An arginine on one strand of the target presents its positive charge to the binder, amid a surface of polar loops, aromatic rings and small hydrophobic side chains. The target is a DUF5655 domain-containing protein from Spirochaetia, possibly a single domain of it, and the binder is a nanobody (VHH). All structures are computed, and each change in binding reflects a model's assessment of the variant's interface rather than a measurement.

Target sequence: MDIQTFFASFPESYKIYLVVNEVIDALGPSVVQITTSQIRYTASHHFAYLWIPGRYQKGRVAPLVLSIPLPYVDATVEWKEVVEVSPKVFMHHKELWTSSDLDHRLVHILRSSYAQ

Starting nanobody: EVQLVESGGGLVQPGGSLRLSCAASGFTFSRYDMAWFRQAPGKEREFVAESDTDGDITYGASVVGRFTMSRDDSKNTVYLQMNSLRAEDTAVYYCAAEKDRPGYGGTDYWGQGTLVTVSS

The predicted pose of the binder on its target:
Amino acid sequence: MDIQTFFASFPESYKIYLVVNEVIDALGPSVVQITTSQIRYTASHHFAYLWIPGRYQKGRVAPLVLSIPLPYVDATVEWKEVVEVSPKVFMHHKELWTSSDLDHRLVHILRSSYAQ
Amino acid sequence: EVQLVESGGGLVQPGGSLRLSCAASGFTFSRYDMAWFRQAPGKEREFVAESDTDGDITYGASVVGRFTMSRDDSKNTVYLQMNSLRAEDTAVYYCAAEKDRPGYGGTDYWGQGTLVTVSS
């Protein structure tokens, strides 16, 4: 699946994605994969995920979610949810209603995951 | 109990070939993306290749054209065929598994690794 197909029915999600993708690219080298369900960013590990809640949920939902795995629970960002998805892996979910929700605190956490 | 067991590592000369295997057990193999990572001494772990559940394969830039990943769901096994090996390919190679679903990220399981040494 390519980027255009992934976002075909979700133009608002795509606008936010463009900003997020630029920020992630600035962290350093990474491999981007488009899976059936999400965009996955990989360096020394899979360090960030983008997905579209509107594919799976009815009603008013955020256009995009950024999910960040960390080996600890972060308390500096107001997360929608933090889930232990496997031993010592805590997935942090942040709703992105606009690109401004990707603030400097969230970028710092992205950088921390990238460096893991 | 989940297990990912890598095998096939060893000593090989530059320009040579090796085939790595990763046998998986303890989870529904067909629902997991399977990946190879490697870590050389004193360096950060590096993405090598990943096969999704649809059979699409992505390669890291340093290995594209030289390494071929394959997946056999009937044997719960992934393979990494490494050709045209170079000294910089020397590393411990890790198999990893991750379930593909929205909001469920992070590598669920890691193998213990198999050592590949490329040396004259």
């Amino acid at each position: 699946m390519d980027i255009q197909t992934f976002f075909a029915s979700f133009p608002e999600s795509y606008k936010i994605y463009l900003v997020v993708n630029e920020v992630i690219d600035a962290l350093g080298p990474s491999v981007v994969q488009i899976t059936t369900s999400q965009i996955r960013y990989t360096a020394s590990h899979h360090f960030a995920y983008l997905w579209i809640p509107g594919r799976y949920q009815k009603g008013r939902v955020a256009p995009l979610v950024l999910s960040i795995p960390l080996p600890y629970v972060d308390a500096t960002v107001e997360w929608k949810e933090v889930v232990e998805v496997s031993p010592k892996v805590f997935m942090h979910h942040k709703e992105l209603w606009t690109s401004s929700d990707l603030d400097h605190r969230l970028v710092h956490i992205l950088r921390s995951s990238y460096a893991q | 109990e989940v297990q990912l067991v890598e095998s096939g590592g060893g000593l090989v000369q530059p320009g040579g070939s090796l085939r790595l295997s990763c046998a998986a057990s303890g989870f529904t193999f067909s629902r997991y993306d399977m990946a190879w990572f490697r870590q050389a001494p004193g360096k950060e772990r590096e993405f090598v290749a990943e096969s999704d559940t649809d059979g699409d394969i992505t390669y890291g830039a340093s290995v594209v054209g030289r390494f071929t990943m394959s997946r056999d769901d009937s044997k719960n096994t992934v393979y990494l065929q490494m050709n045209s090996l170079r000294a910089e390919d020397t590393a411990v190679y890790y198999c990893a598994a991750e379930k593909d679903r929205p909001g469920y990220g992070g590598t669920d399981y890691w193998g213990q690794g198999t050592l590949v040494t490329v040396s004259s």

Numbering is sequential along each chain and follows no antibody scheme. The arginine is target R40, which forms salt bridges with the binder's D33, E50 and E98. Binder framework residues F37 and F47 lie against target T42, while CDR3 runs past target S37, W51, Y49 and V85. Each round makes substitutions in the baseline, the best binder so far, and is compared with it.

Round 1 tests T107→L in CDR3, where the threonine grazes target H46, S86 and V89. The predicted effect on target engagement is negligible, and the baseline stands. The leucine rests against target H45 and H46, but this added contact brings no clear benefit here.

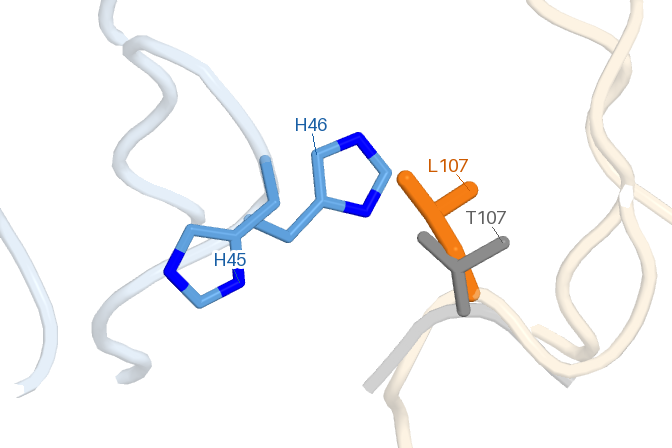
T107→L beside target H45 and H46, with the old side chain in gray, the new one in orange and target residues in blue. Dashes in these pictures mark polar contacts in a single prediction; only those that persist from model to model count as bonds in the text.

Round 2 combines G106→S + T107→P. The glycine backbone hydrogen-bonds to target Y49, and the threonine makes only glancing contacts. The binder is expected to bind less tightly, and the pair is dropped. The serine meets target V85 and hydrogen-bonds to S86, but the Y49 bond disappears and the proline finds no stable partner. Binder F37 also loses target T42 and S44. A stiffer loop may shift the whole binder, though neither substitution is isolated.

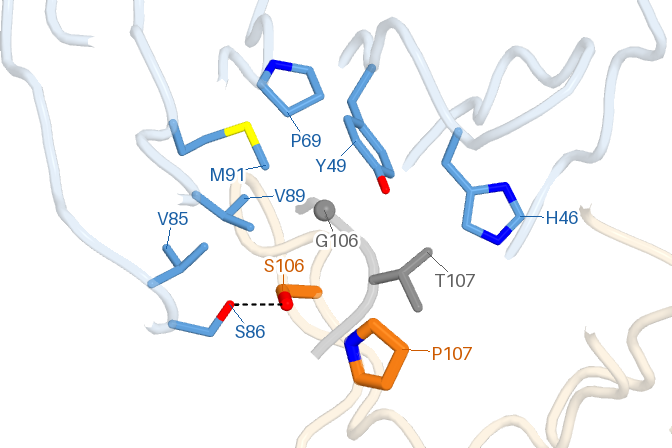
G106→S + T107→P near target H46, Y49, V85 and S86.

Round 3 tests D108→V, replacing a CDR3 aspartate that brushes target V85 and S86. Predicted engagement strengthens, and the variant becomes the baseline. The valine only skims target S86, so new contacts do not explain the gain. Removing a charge from beside a partly hydrophobic surface may lower the cost of displacing water.

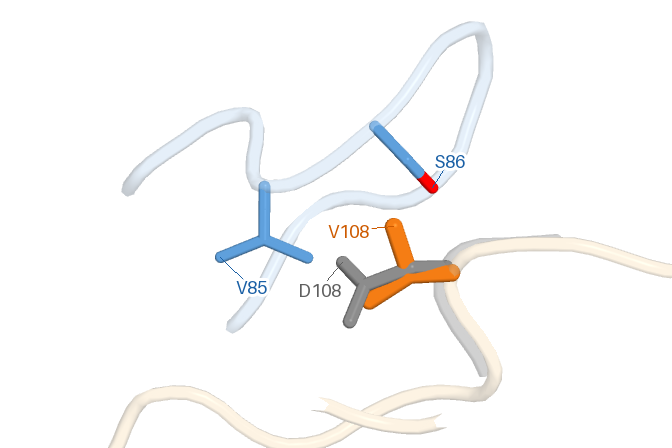
D108→V beside target V85 and S86.

Round 4 pairs D100→T + G103→L in CDR3. The aspartate hydrogen-bonds to target S37, and the glycine backbone to target H93. Modelled engagement falls far below the baseline, and both are discarded. The leucine reaches target W51 and Y56, but both hydrogen bonds vanish and binder P102 leaves target S37. The added bulk may displace the loop tip, although the loss of the aspartate could also matter.

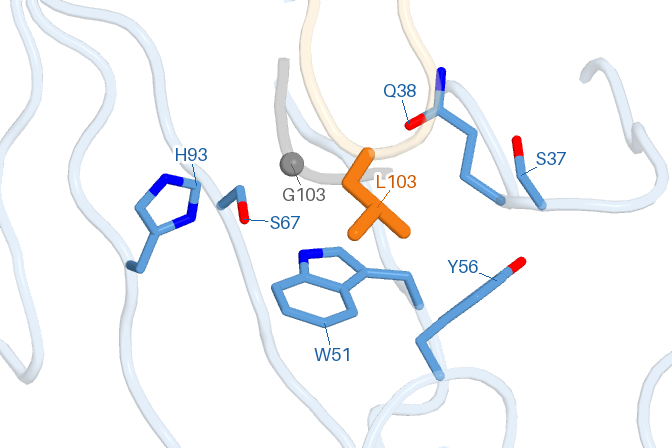
G103→L near target W51, Y56 and H93.

Round 5 tests E50→R in CDR2. The glutamate forms a salt bridge with target R40 and hydrogen-bonds to target Q33 and H46. With arginine, the binder is expected to bind far less tightly, and the glutamate stays. No reliable pose emerges. The substitution probably dismantles this polar network, besides setting a positive charge against R40.

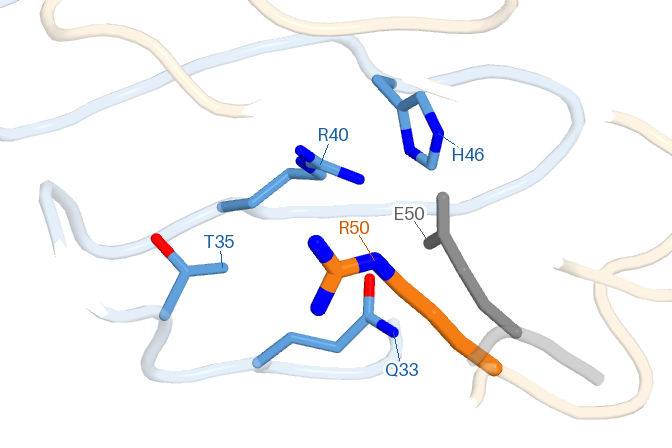
E50→R near target Q33, R40 and H46.

Round 6 combines R101→N + G105→Y in CDR3. In this baseline the arginine lightly touches target S37 and Q38, and the glycine skims target Y49, V85 and M91. Predicted engagement persists essentially unchanged, so neither is kept. The tyrosine lies against target Q38 and Y49, while the asparagine has no lasting contact and binder P102 loses target S37. Gains and losses may cancel.

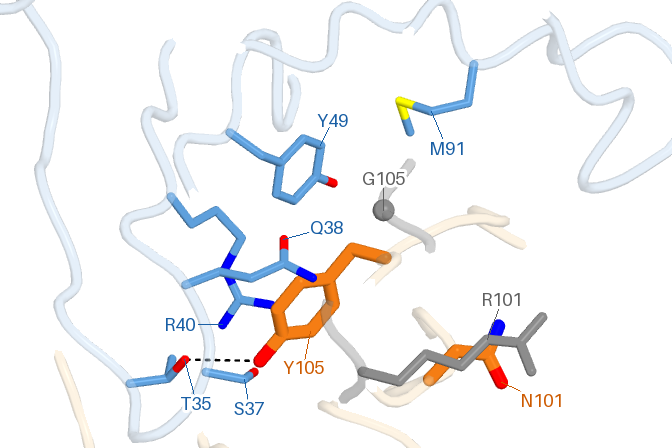
R101→N + G105→Y near target S37, Q38 and Y49.

Round 7 tests R101→K at that same loose contact with target S37 and Q38. Computed engagement is comparable to the baseline, which is retained. Lysine keeps both the charge and the faint contacts, suggesting that arginine's guanidinium group contributes nothing specific.

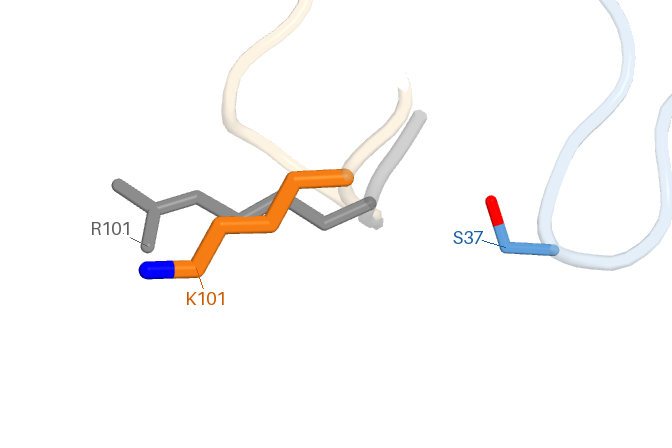
R101→K beside target S37.

Round 8 tests D54→N in CDR2, where the aspartate hydrogen-bonds to target T36. The binder is expected to bind about as tightly, and the substitution is not adopted. Asparagine preserves the bond, so this contact appears not to need a charge.

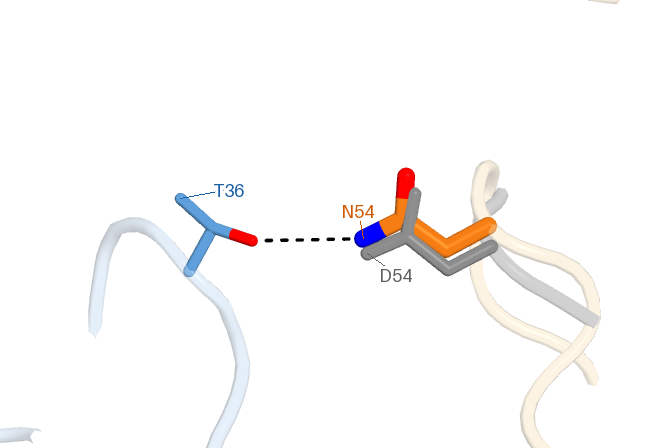
D54→N beside target T36.

Round 9 pairs R101→H + P102→W. The arginine is marginal to the interface, whereas the proline nestles against target S37, W51 and Y56. Predicted engagement wanes sharply, and the pair is dropped. The binder cannot be placed with confidence. Since position 101 tolerates other residues, the likelier cause is a tryptophan too large for the proline's niche, but it is not tested alone.

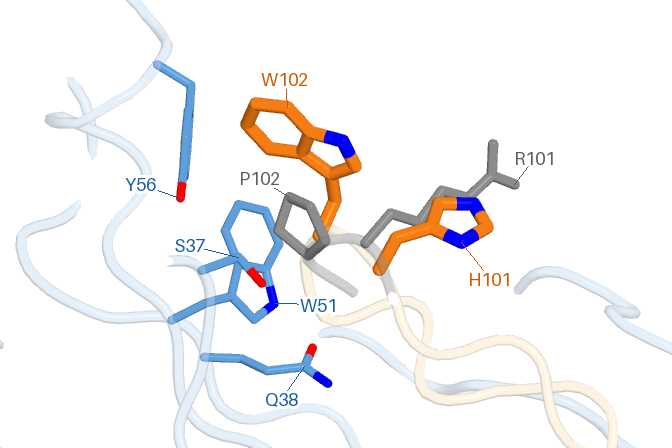
R101→H + P102→W near target S37, Q38, W51 and Y56.

Round 10 tests D54→Q, again replacing the hydrogen-bond partner of target T36. The modelled effect on engagement is minimal, and the baseline is unchanged. The longer glutamine merely brushes T36, which suggests that the bond itself is dispensable.

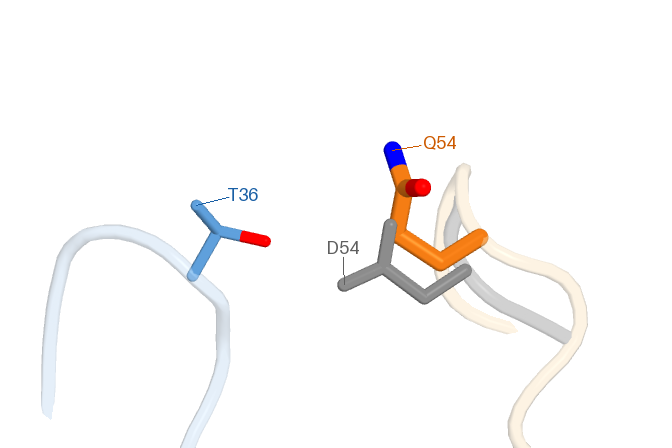
D54→Q beside target T36.

Round 11 repeats T107→L, now alongside V108, where the threonine grazes target H46 and S86. The binder is expected to bind more tightly, and this variant becomes the baseline. Leucine again covers target H45 and H46, while binder E98 no longer packs against H46. The leucine's contacts match those of round 1, so they do not explain the different result. The neighbouring valine may help it settle against the histidine rings.

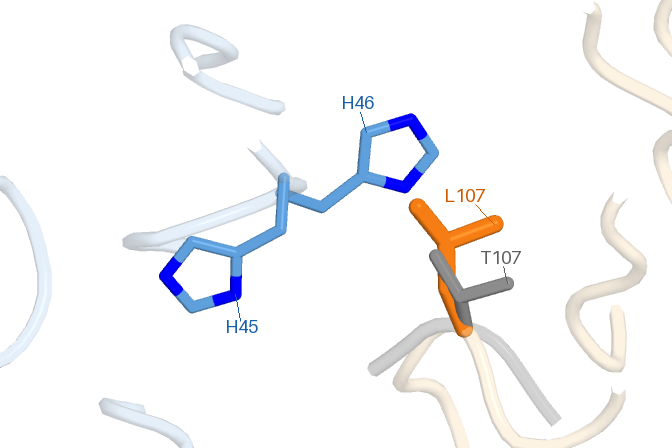
T107→L beside target H45 and H46.

Round 12 combines D33→K in CDR1 + T58→Y in CDR2. The aspartate forms a salt bridge with target R40, and the threonine rests on target Q33. Predicted engagement drops steeply, and neither is carried forward. The model finds no dependable pose. Repulsion between the lysine and R40 is a plausible cause, though crowding by the tyrosine cannot be excluded.

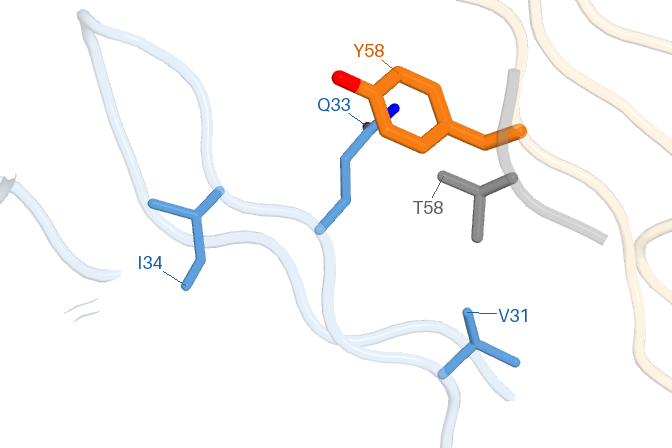
T58→Y near target V31, Q33 and I34.

Round 13 pairs G105→I + V108→W. The glycine skims target Y49, V85 and M91, and the valine by now sits against target V85 and S86. Computed engagement is greatly reduced relative to the baseline, and both are discarded. The pose is too uncertain to assign contacts. Tryptophan may overfill the valine's place, or the branched isoleucine may strain the loop, although position 105 accommodates tyrosine in round 6.

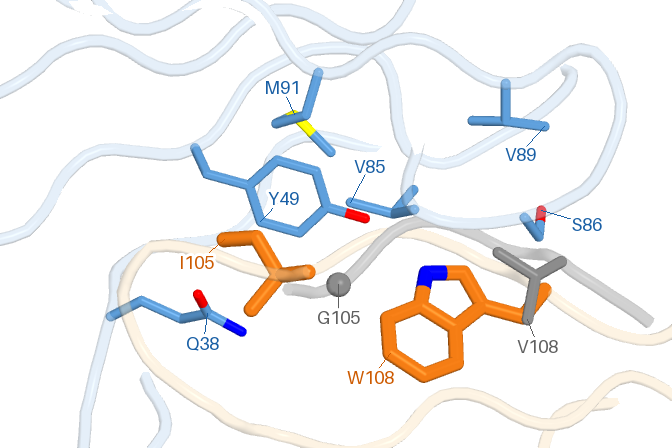
G105→I + V108→W near target Y49, V85, S86 and M91.

Round 14 combines P102→D + G103→I. The proline contacts target S37, W51 and Y56, and the glycine backbone bonds to target H93. The binder is expected to bind much less tightly, so the baseline stands. The aspartate holds no stable contact, and the isoleucine meets target W51 without the H93 bond. A charge probably suits these aromatic rings poorly, but either substitution could distort the turn.

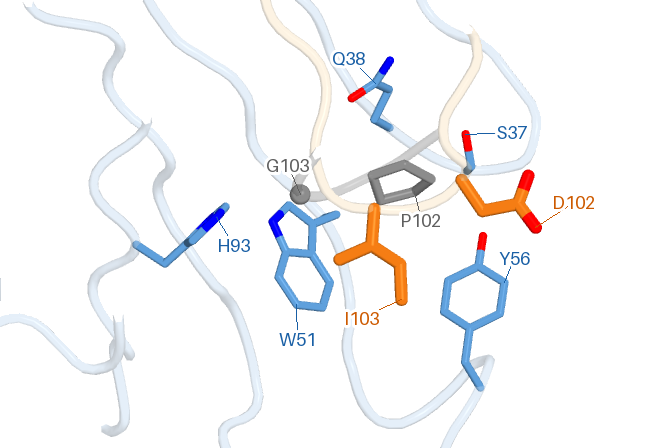
P102→D + G103→I near target W51, Y56 and H93.

Round 15 tests G106→Y, at the glycine whose backbone bonds to target Y49. Predicted engagement holds level, and the glycine is retained. The tyrosine hydrogen-bonds to target H45 and lies among H46, Y49, P69, V89 and M91. There is evidently room for a ring, but its contacts may only offset the lost backbone bond.

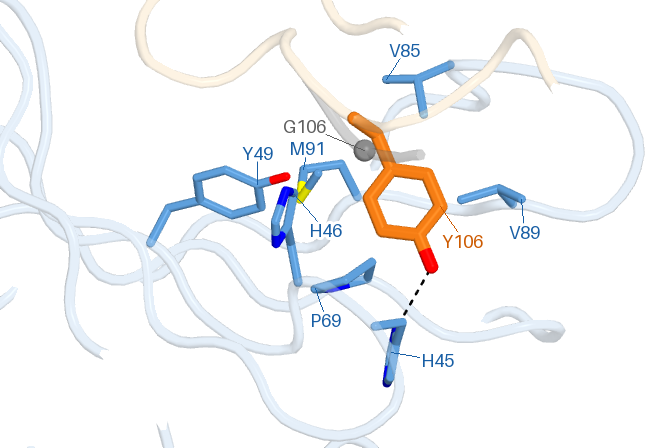
G106→Y among target H45, H46, Y49, V89 and M91.

Round 16 tests E50→Y, replacing the glutamate that links target Q33, R40 and H46. Modelled engagement is far below the baseline, and the variant is dropped. As with arginine, no credible pose is found. A neutral replacement thus fares poorly too, suggesting that the position depends on the carboxylate, on its modest size, or on both.

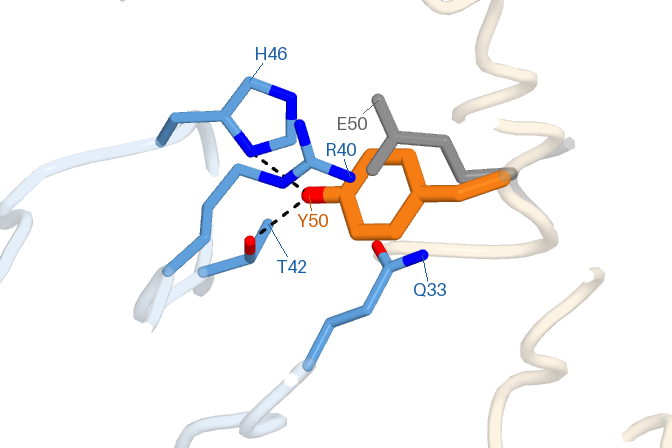
E50→Y near target Q33, R40, T42 and H46.

Round 17 tests G103→M alone, at the glycine bonded through its backbone to target H93. The binder is expected to bind less tightly, and glycine stays. Like leucine and isoleucine before it, methionine reaches target W51 while the H93 bond is lost. This turn probably needs glycine's compactness or backbone freedom more than extra hydrophobic contact.

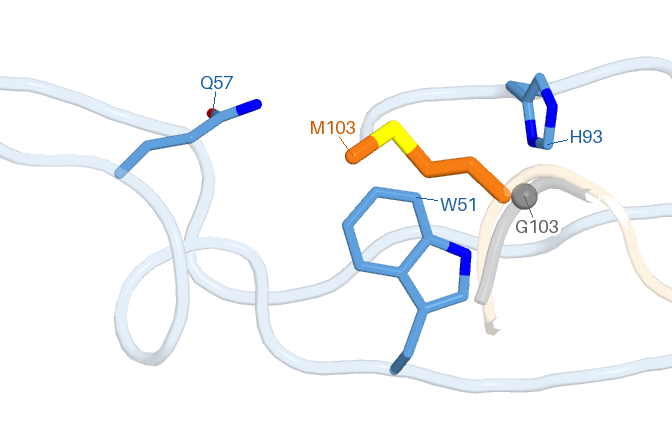
G103→M near target W51, Q57 and H93.

Round 18 pairs D56→N in CDR2 + Y104→G in CDR3. The aspartate has no persistent target contact, and the tyrosine now only brushes target V85. Predicted engagement intensifies, and both substitutions enter the baseline. The asparagine remains without a partner, while the backbones of binder G104 and R101 hydrogen-bond to target Q38. Binder E98 regains its packing on target H46, and G106 gives up its bond to target Y49. A more flexible loop may settle better around Q38, though the two substitutions are not separated.

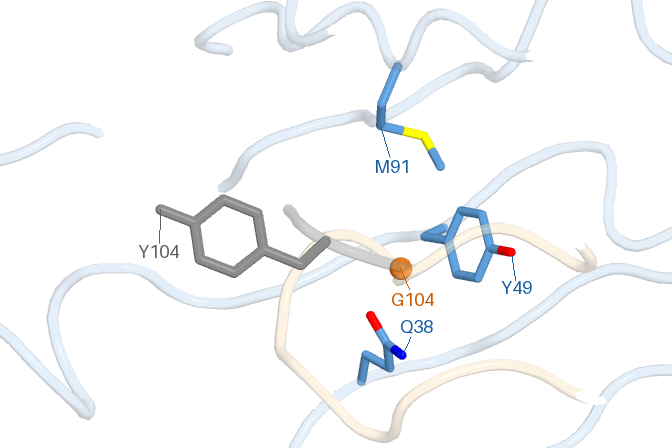
Y104→G near target Q38, Y49 and M91, with the old binder superimposed on the new pose.

Round 19 tests P102→G, removing the ring that rests on target S37, W51 and Y56. Computed engagement is reduced relative to the baseline, and proline is kept. The glycine only grazes target Q38, and binder R101 loses its backbone bond there, although G106 recovers its bond to target Y49. Proline probably supplies both a snug nonpolar contact and shape to a glycine-rich loop.

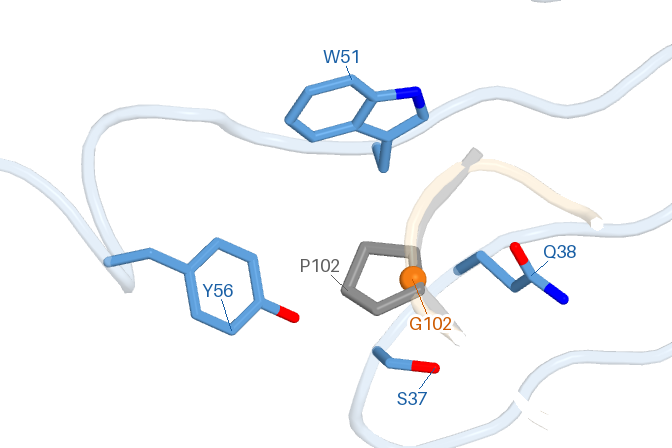
P102→G near target S37, Q38, W51 and Y56.

The best design overall is the round 18 variant, carrying D56→N + Y104→G + T107→L + D108→V. It is predicted to bind far better than the starting nanobody, and its interface is modelled with confidence.

Final nanobody: EVQLVESGGGLVQPGGSLRLSCAASGFTFSRYDMAWFRQAPGKEREFVAESDTDGNITYGASVVGRFTMSRDDSKNTVYLQMNSLRAEDTAVYYCAAEKDRPGGGGLVYWGQGTLVTVSS

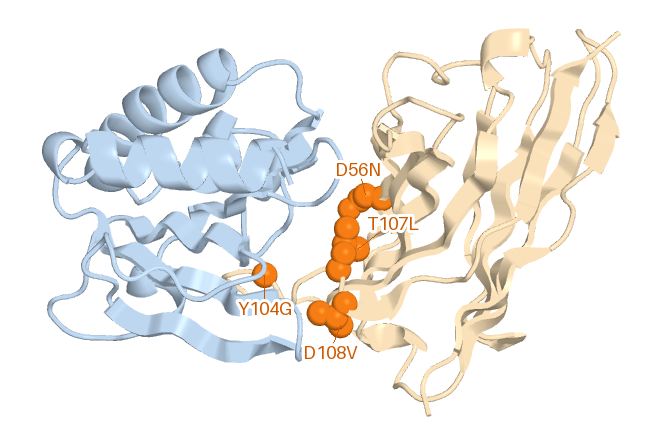
The final complex, with the target in pale blue, the binder in pale orange and side chains that differ from the start as orange spheres.

Against this target, the predictions favor acidic side chains at binder positions 33, 50 and 98 around target R40, with E50 and E98 also hydrogen-bonding to target Q33, H46 and Y49 between them. Binder F37 and F47, never varied, provide aromatic packing around target T42. At the CDR3 tip, the preference is for proline at 102 against target W51 and Y56, followed by glycines at 103 and, less certainly, 104, whose backbones bond to target Q38 in the final model. Moderately sized hydrophobic residues suit the end of the loop, with L107 on target H45 and H46 and V108 on target V85, S86 and V89.

Binder positions 54 and 101 appear tolerant, and 106 accepts tyrosine without predicted gain. The models argue against positive charge or bulky rings facing R40, against replacing P102, and against large side chains at 103, even where these add contacts.